Client: Which surface of the target does this antibody cover?

Consultant: It covers a mostly helical face of an antitoxin from Actinomycetes, where a hydrophobic patch lies between acidic and basic residues. Every structure and binding outcome here comes from computation, not measurement.

Client: The target sequence is: MTDGPSEEPRFSPRPRRTAPEAGRRDTENALTELRAIVRRTEIVRDAGRDHFADGHPAYDVASMVILRLASLLERPELNMAHGPLSEDEVVAIRTTRNIAAHAGYRGMNDDLFWAAVTVRVPDIVRRLLEHLDDDLDDA

The starting Fv is: VH: QVQLVQSGAEVKKPGSSVKVSCKASGYTFTRDYISWVRQAPGQGLEWIGGILIEADITNYNAKFQGRVTITVDKSTTTAYMELSSLRSEDTAVYFCARSFSFIRPAFSTVWGQGTTVTVSS VL: DIQMTQSPSSLSASVGDRVTITCKASQSINELLAWYQQKPGKAPKFLIYAASNLASGVPDRFSGSGSGTDFTLTISSLQPEDFATYFCQQAFGTTNTFGQGTKLEIK

In silico complex, binder last:
């Protein structure tokens, strides 16, 4: 279990990388970022619902969770077309990316936003992590 | 696959109530956002309201606020829409539709077959 | 409330034609617009989301574009199964509103 690719240059015994090795590194980087997203959702949950509104630090962390997840889903190694997420989930996440590009938090229901960050994102990320771990194991 | 199957057609008198059911199958019901949309004869689509099942959060079109109640029975994976104080202009086909609400009500990706409600004297 | 106005209300076209339908919002909705197809006696079918993304299973001849207030649905080469009514829908506000619909008829 590594924090990221920091040991890969020292660990890599070959000067040239094949496509499978590049794909494995990309997958490992995605796993690291997904785990970081989970940690941020825990910060939001631990701060509590009572103060969860625009202007509080936890609201900014929650916003960053959404933005980072949306960015991550553009990566090819997540294989969203054949991944563990339903069409509805893919639609929702792609819509979120478009919102993030245009000040998309306006008109948001804070209860829905809270549930998205503290319940839905952890479940989505768990399924993505399991999917990517299976791909590494099969490799 | 997700399917939404609605209750049968209803004929009602003005002033009464109607309760339409929408049974979901083939997917995890508790993650759903279920919307209700109606279509009067020869008219367009009008959003009534919806429910985020997991968090028990309802949203209503202000036009229907006070006359509509949306509920869910999780044990039967069934959503309900009850419209009271019926008028002739409430004659329409009533649809339930499913989406995944993430940070706000989202697009309706799967639709039930519709329930015709006729309000006549 | 955000009003959605579609143009035209109806149009006639032949198989093979290129068809364009527009939807205008009363205020900016960014890209938060969907298109639905509805055939007589049937429920609407999810077609395009977030202005330009095709739903699963929708043929490549369908495309959507636009941002802000002006949106377009295009069918590049009309097929017999495409004769239907098309609705746009905004998902920007706390309420969802639909355009009044565009009926596409066989010429």
């Amino acid at each position: 279990m590594t924090d990221g690719p920091s040991e890969e240059p020292r660990f890599s015994p070959r000067p040239r990388r094949t496509a499978p090795e590049a794909g494995r590194r990309d997958t490992e980087n995605a796993l690291t970022e997904l785990r970081a997203i989970v940690r941020r959702t825990e910060i939001v949950r631990d701060a509590g619902r009572d103060h969860f509104a625009d202007g509080h630090p936890a609201y900014d962390v929650a916003s960053m969770v959404i933005l980072r997840l949306a960015s991550l889903l553009e990566r090819p190694e997540l294989n969203m077309a054949h991944g563990p997420l339903s069409e509805d989930e893919v639609v929702a996440i792609r819509t979120t990316r478009n919102i993030a590009a245009h000040a998309g938090y306006r008109g948001m229901n804070d209860d829905l936003f809270w549930a998205a960050v503290t319940v839905r994102v952890p479940d989505i990320v768990r399924r993505l992590l399991e999917h990517l771990d299976d791909d590494l194991d099969d490799a | 696959q997700v399917q939404l199957v609605q209750s049968g057609a209803e004929v009602k008198k003005p002033g009464s109530s109607v309760k339409v059911s929408c049974k979901a199958s083939g997917y995890t019901f508790t993650r759903d956002y279920i919307s209700w949309v109606r279509q009067a004869p020869g008219q367009g689509l009008e959003w009534i309201g919806g429910i985020l099942i997991e968090a028990d959060i309802t949203n209503y079109n202000a036009k229907f606020q006070g006359r509509v109640t949306i509920t869910v029975d999780k044990s039967t994976t069934t959503a309900y829409m009850e419209l009271s104080s019926l008028r002739s202009e409430d004659t329409a086909v009533y649809f339930c539709a499913r989406s995944f609400s993430f940070i706000r009500p989202a697009f309706s990706t799967v639709w039930g077959q519709g329930t015709t409600v006729t309000v006549s004297s | 409330d955000i009003q959605m106005t579609q143009s035209p209300s109806s149009l006639s076209a032949s198989v093979g034609d290129r068809v364009t339908i527009t939807c205008k919002a009363s205020q900016s909705i960014n890209e938060l617009l969907a298109w639905y197809q509805q055939k007589p006696g049937k429920a609407p079918k999810f077609l395009i989301y977030a202005a330009s993304n095709l739903a699963s299973g929708v043929p490549d001849r369908f495309s959507g574009s636009g941002s802000g207030t002006d949106f377009t649905l295009t069918i590049s080469s009309l097929q017999p199964e495409d004769f239907a009514t098309y609705f746009c829908q905004q998902a920007f506000g706390t309420t969802n509103t639909f355009g009044q619909g565009t009926k596409l008829e066989i010429k």

How do we tell their residues apart?

Consultant: Binder residues carry HC or LC for the heavy or light chain, and all others belong to the target. Numbering is sequential along each chain.

Client: What does HC Phe100Glu do?

Consultant: In CDR-H3, the phenylalanine rests against the target's Asp88, Glu89, Ala92, Arg120 and Ile124. The change is expected to hurt. No reliable pose emerges, but removing a broad ring and placing a negative charge beside two acids is probably unfavorable.

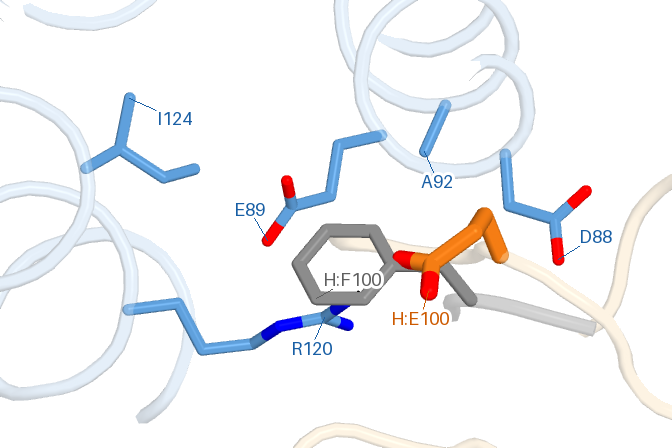
HC Phe100Glu is shown with the old side chain gray, the new one orange, and target residues Asp88, Glu89, Ala92, Arg120 and Ile124 blue. Each close-up shows one of several predicted models, with close polar atoms joined by dashes; the text counts only contacts that most of the models share.

Client: And LC Tyr49Trp?

Consultant: This framework tyrosine lies against Val91 and Arg94. Predicted binding stays about the same. Tryptophan meets the same pair, so its larger ring seems to add little, while LC Asn30 loses touch with the target's His102.

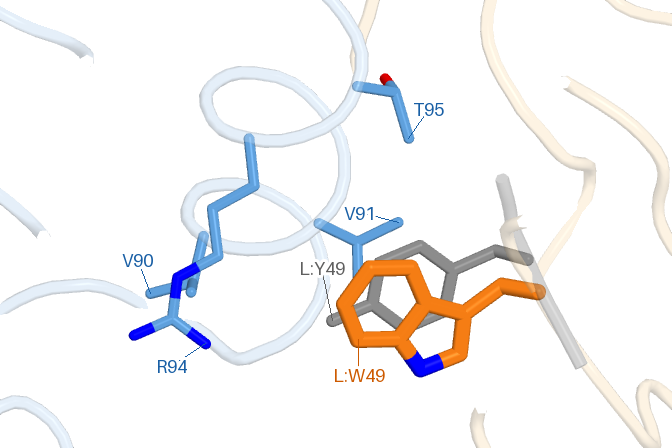
LC Tyr49Trp appears beside target Val91 and Arg94.

Client: How about HC Ser101Arg?

Consultant: The backbone of this CDR-H3 serine hydrogen-bonds to Arg120. The candidate is predicted to bind more weakly. Its placement is uncertain, though a long, positive side chain may crowd the loop or repel Arg120.

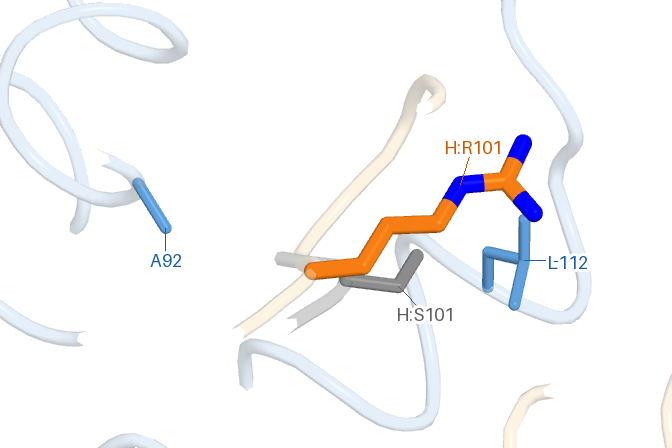
HC Ser101Arg is drawn with target Ala92 and Leu112.

Client: What happens with HC Arg31Lys?

Consultant: This CDR-H1 arginine forms a salt bridge with Asp123 and a backbone hydrogen bond to Arg120, and sits near the like-charged Arg127. Binding is expected to hold steady. Lysine only grazes Arg120, so relief from repulsion may offset the lost bonds.

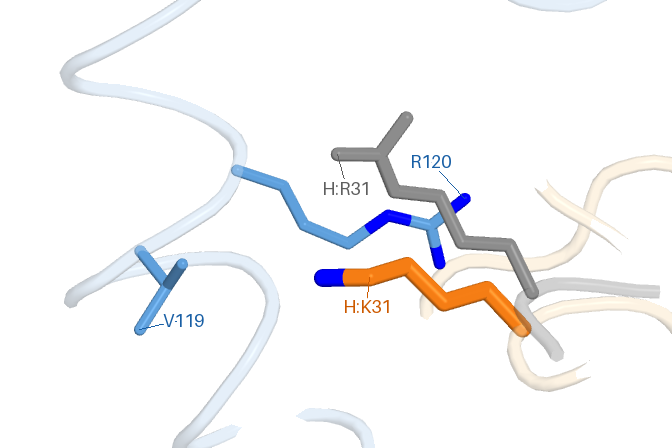
HC Arg31Lys appears near target Val119 and Arg120, with the old binder overlaid on the new pose.

Client: And HC Tyr27Leu?

Consultant: The tyrosine, also in CDR-H1, just brushes Glu89. Neither gain nor loss is predicted. Leucine makes no lasting target contact, and LC Asn30 again leaves His102, suggesting that these contacts matter little.

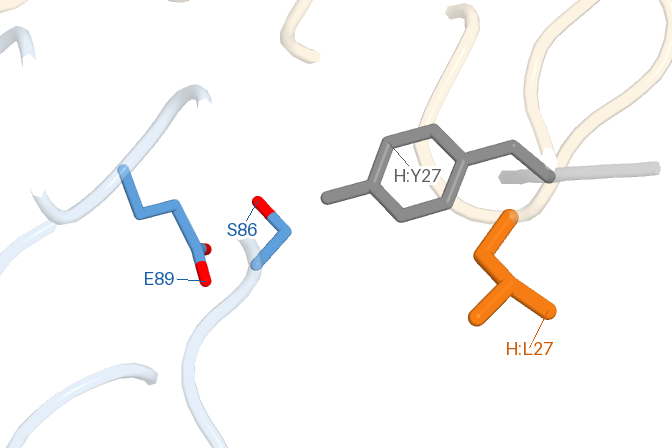
HC Tyr27Leu is shown with target Ser86 and Glu89.

Client: What about HC Asp32Tyr?

Consultant: This CDR-H1 aspartate has no stable contact with the target. The change is predicted to strengthen binding, and the candidate becomes the current lead. Tyrosine hydrogen-bonds to Ser86 and lies against it and Asp88. HC Arg31 also settles against Arg127 and HC Ile57 against Leu112, while LC Asn30 loses His102. A longer, neutral side chain probably suits this acidic edge better than another acid.

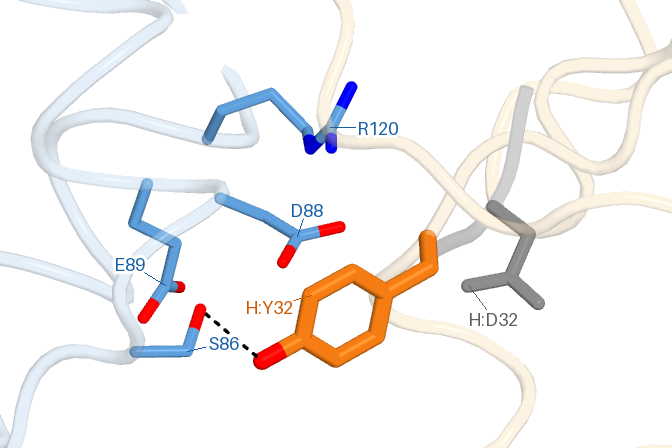
HC Asp32Tyr appears with target Ser86, Asp88, Glu89 and Arg120.

Client: How does HC Pro105Ile fare?

Consultant: The CDR-H3 proline only skims Leu112. This is a predicted gain, and it joins the current lead. Isoleucine hardly reaches Leu112 either, so direct contact does not explain the result. HC Ile103 gains Ile66 while HC Phe102 loses Ile124, hinting that the loop settles differently without proline's constraint.

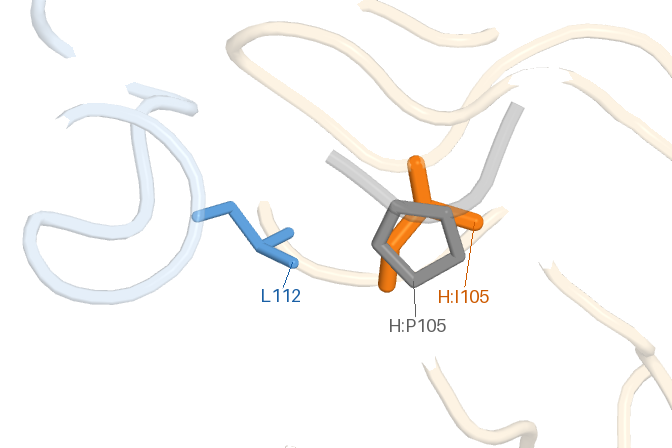
HC Pro105Ile is drawn beside target Leu112.

Client: And HC Phe102Leu?

Consultant: This CDR-H3 ring sits among Ile66, Ile93, Thr96, Ala116, Arg120 and Val121. Predicted binding roughly matches the current lead. Leucine keeps Ile93, Thr96 and Ala116 and adds Ala92, so a smaller hydrophobic group apparently suffices.

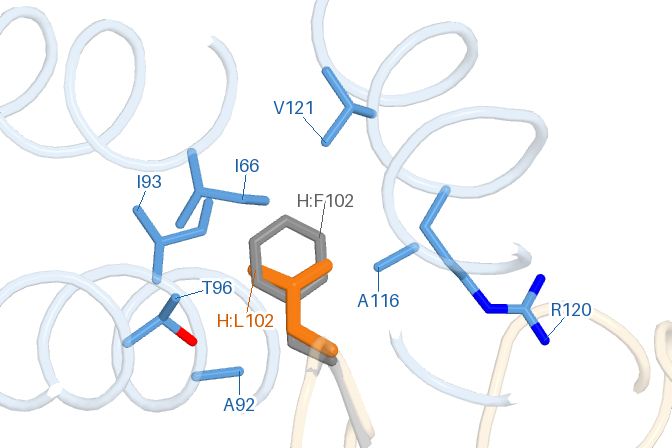
HC Phe102Leu appears among target Ile66, Ala92, Ile93, Thr96 and Ala116.

Client: What does HC Ile103Trp do?

Consultant: The neighboring isoleucine touches Ile66, Thr96, Ile99, Met108 and Phe113. Little difference is expected. Tryptophan keeps all but Ile66 and adds a backbone-to-backbone hydrogen bond with Asn109. HC Arg104 reaches Gly107 and LC Phe46 reaches Glu87, but HC Phe102 loses Arg120. These shifts plausibly cancel.

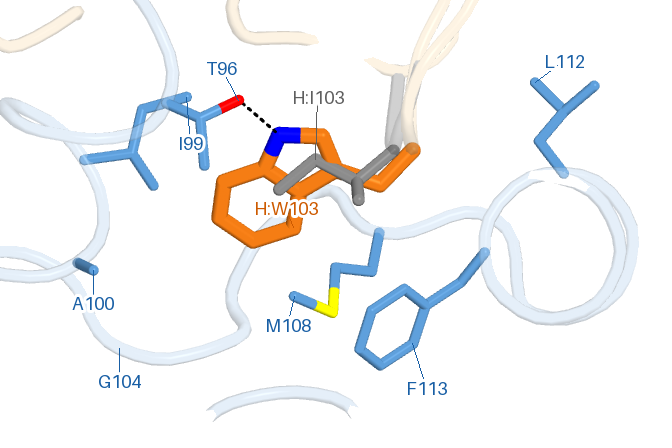
HC Ile103Trp is shown with target Thr96, Ile99, Met108 and Phe113.

Client: How about LC Ser56Tyr?

Consultant: This CDR-L2 serine hydrogen-bonds to Glu87 through its backbone. The change is predicted to be neutral. Tyrosine keeps that bond, which presumably depends little on the side chain.

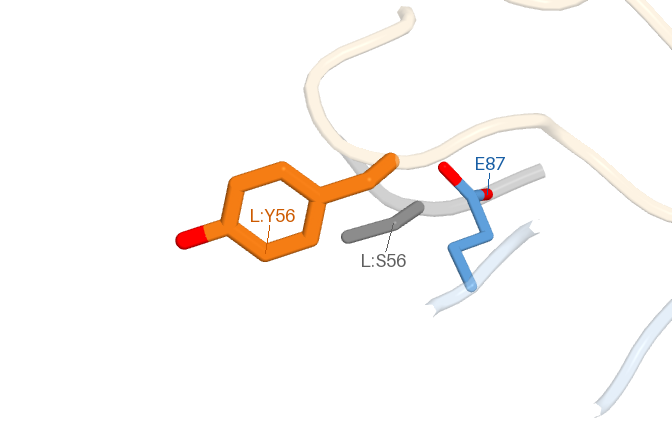
LC Ser56Tyr appears beside target Glu87.

Client: And HC Phe100His?

Consultant: The CDR-H3 phenylalanine still covers Asp88, Glu89, Ala92, Arg120 and Ile124. The change is predicted to diminish binding. Histidine keeps the first three and hydrogen-bonds to Arg120, but loses Ile124. Nearby loop residues gain contacts with Ile124, Asn109 and Gly107, while HC Ile103 loses Ile66. Together with the glutamate result, this suggests that the position prefers a large nonpolar ring to a polar group.

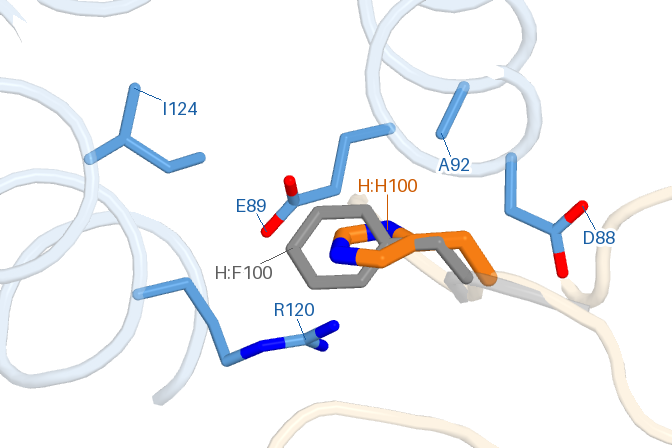
HC Phe100His is drawn with target Asp88, Glu89, Ala92, Arg120 and Ile124.

Client: What happens with LC Asn30Leu?

Consultant: In the current lead, this CDR-L1 asparagine scarcely meets Ala103. Modelled binding is essentially unchanged. Leucine leans on Ile99, a contact perhaps too peripheral to matter.

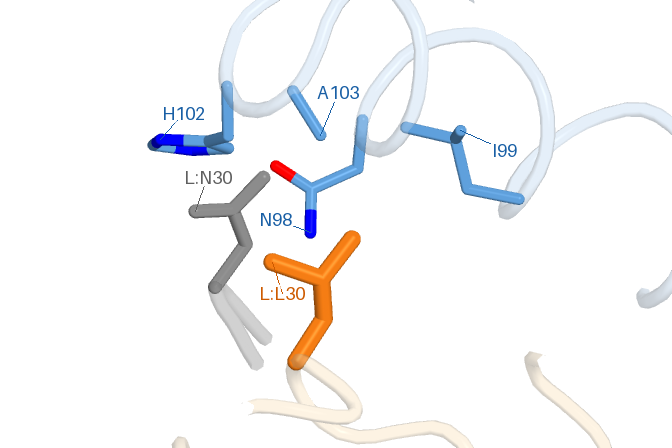
LC Asn30Leu appears near target Ile99, His102 and Ala103.

Client: What about LC Tyr49Met?

Consultant: The framework tyrosine now rests on Val91 and hydrogen-bonds to Arg94. The candidate is expected to bind about as well as the current lead. Methionine keeps only Val91. LC Glu31 gains Thr95, while contacts elsewhere with Asp88, Ile124 and Glu87 drop away, so the contacts do not readily explain the tie. As with tryptophan, covering Val91 may be enough.

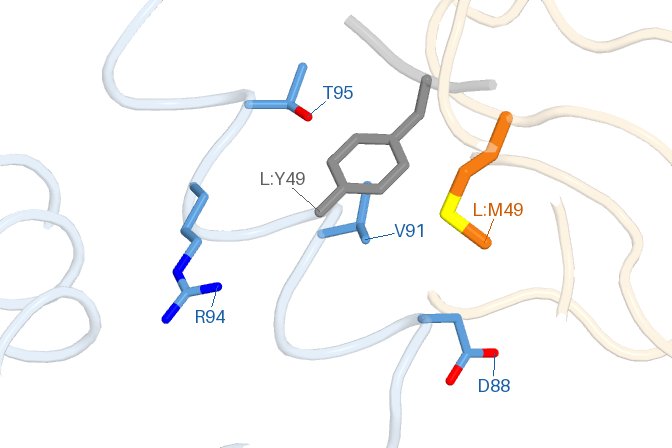
LC Tyr49Met is shown with target Val91, Arg94 and Thr95.

Client: How does HC Glu54Ile fare?

Consultant: This CDR-H2 glutamate forms a salt bridge with Arg120 in the starting design, but in the current lead it simply lies against Val119. The change is expected to help and is carried forward. Isoleucine also contacts Val119, while HC Phe102 regains Ile124 and HC Ile103 forms a backbone hydrogen bond with Asn109. A nonpolar side chain likely suits valine better than an unpaired charge does.

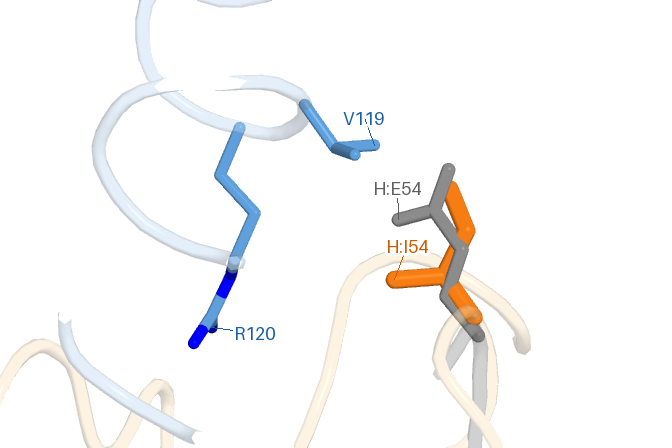
HC Glu54Ile appears beside target Val119 and Arg120.

Client: And LC Ala55Tyr?

Consultant: This CDR-L2 alanine makes only glancing contact with Glu87. The change is predicted to boost binding and enters the current lead. Tyrosine lies along Glu87 and hydrogen-bonds to Asp88. LC Ser56 adds a hydrogen bond to Glu87, HC Ile54 reaches Arg120 and LC Thr94 meets Gly107, although HC Tyr32 loses Asp88 and HC Ile103 loses its Asn109 bond. The ring probably spans a gap, bringing a hydrogen-bond donor to the acidic edge.

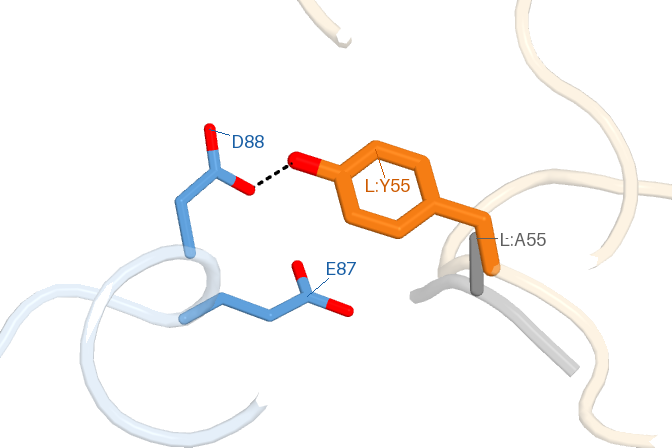
LC Ala55Tyr is drawn with target Glu87 and Asp88.

Client: Which candidate ranks best overall?

Consultant: The one combining HC Asp32Tyr/Glu54Ile/Pro105Ile with LC Ala55Tyr. It is predicted to bind far more tightly than the starting design, with a confidently modelled interface.

Its sequence is: VH: QVQLVQSGAEVKKPGSSVKVSCKASGYTFTRYYISWVRQAPGQGLEWIGGILIIADITNYNAKFQGRVTITVDKSTTTAYMELSSLRSEDTAVYFCARSFSFIRIAFSTVWGQGTTVTVSS VL: DIQMTQSPSSLSASVGDRVTITCKASQSINELLAWYQQKPGKAPKFLIYAASNLYSGVPDRFSGSGSGTDFTLTISSLQPEDFATYFCQQAFGTTNTFGQGTKLEIK

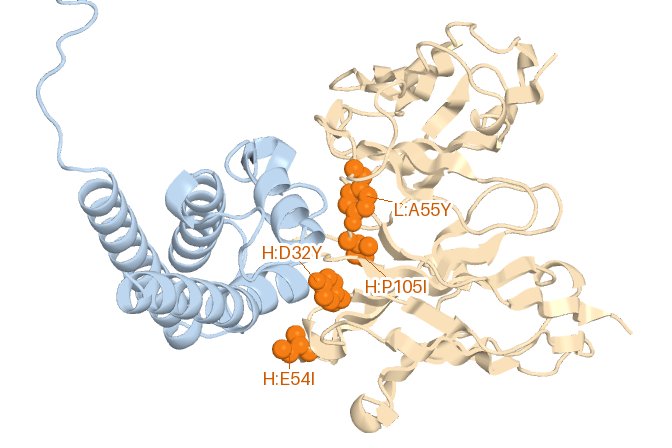
The whole final complex shows the target in pale blue and the binder in pale orange, with side chains that differ from the start as orange spheres.

Client: So what does this target want from a binder?

Consultant: The predictions favor a hydrophobic CDR-H3 at the center. HC 100 does best with phenylalanine among the residues tried, HC 102 accepts phenylalanine or leucine, and HC 103 accepts isoleucine or tryptophan. Isoleucine is preferred to proline at HC 105, possibly through loop shape.

At the acidic edge, they favor tyrosines at HC 32 and LC 55 that hydrogen-bond to Ser86 and Asp88. HC Arg98 and HC Thr109 also engage Asp88, and LC Ser56 holds Glu87. Toward the basic side, they favor nonpolar isoleucine at HC 54 against Val119, while the salt bridge from HC Arg31 appears dispensable.

They argue against glutamate or histidine at HC 100, and against arginine in place of the small HC Ser101. Extra bulk at LC 49 or LC 56 brings no predicted gain, and a new contact alone, as at LC 30, need not improve predicted binding.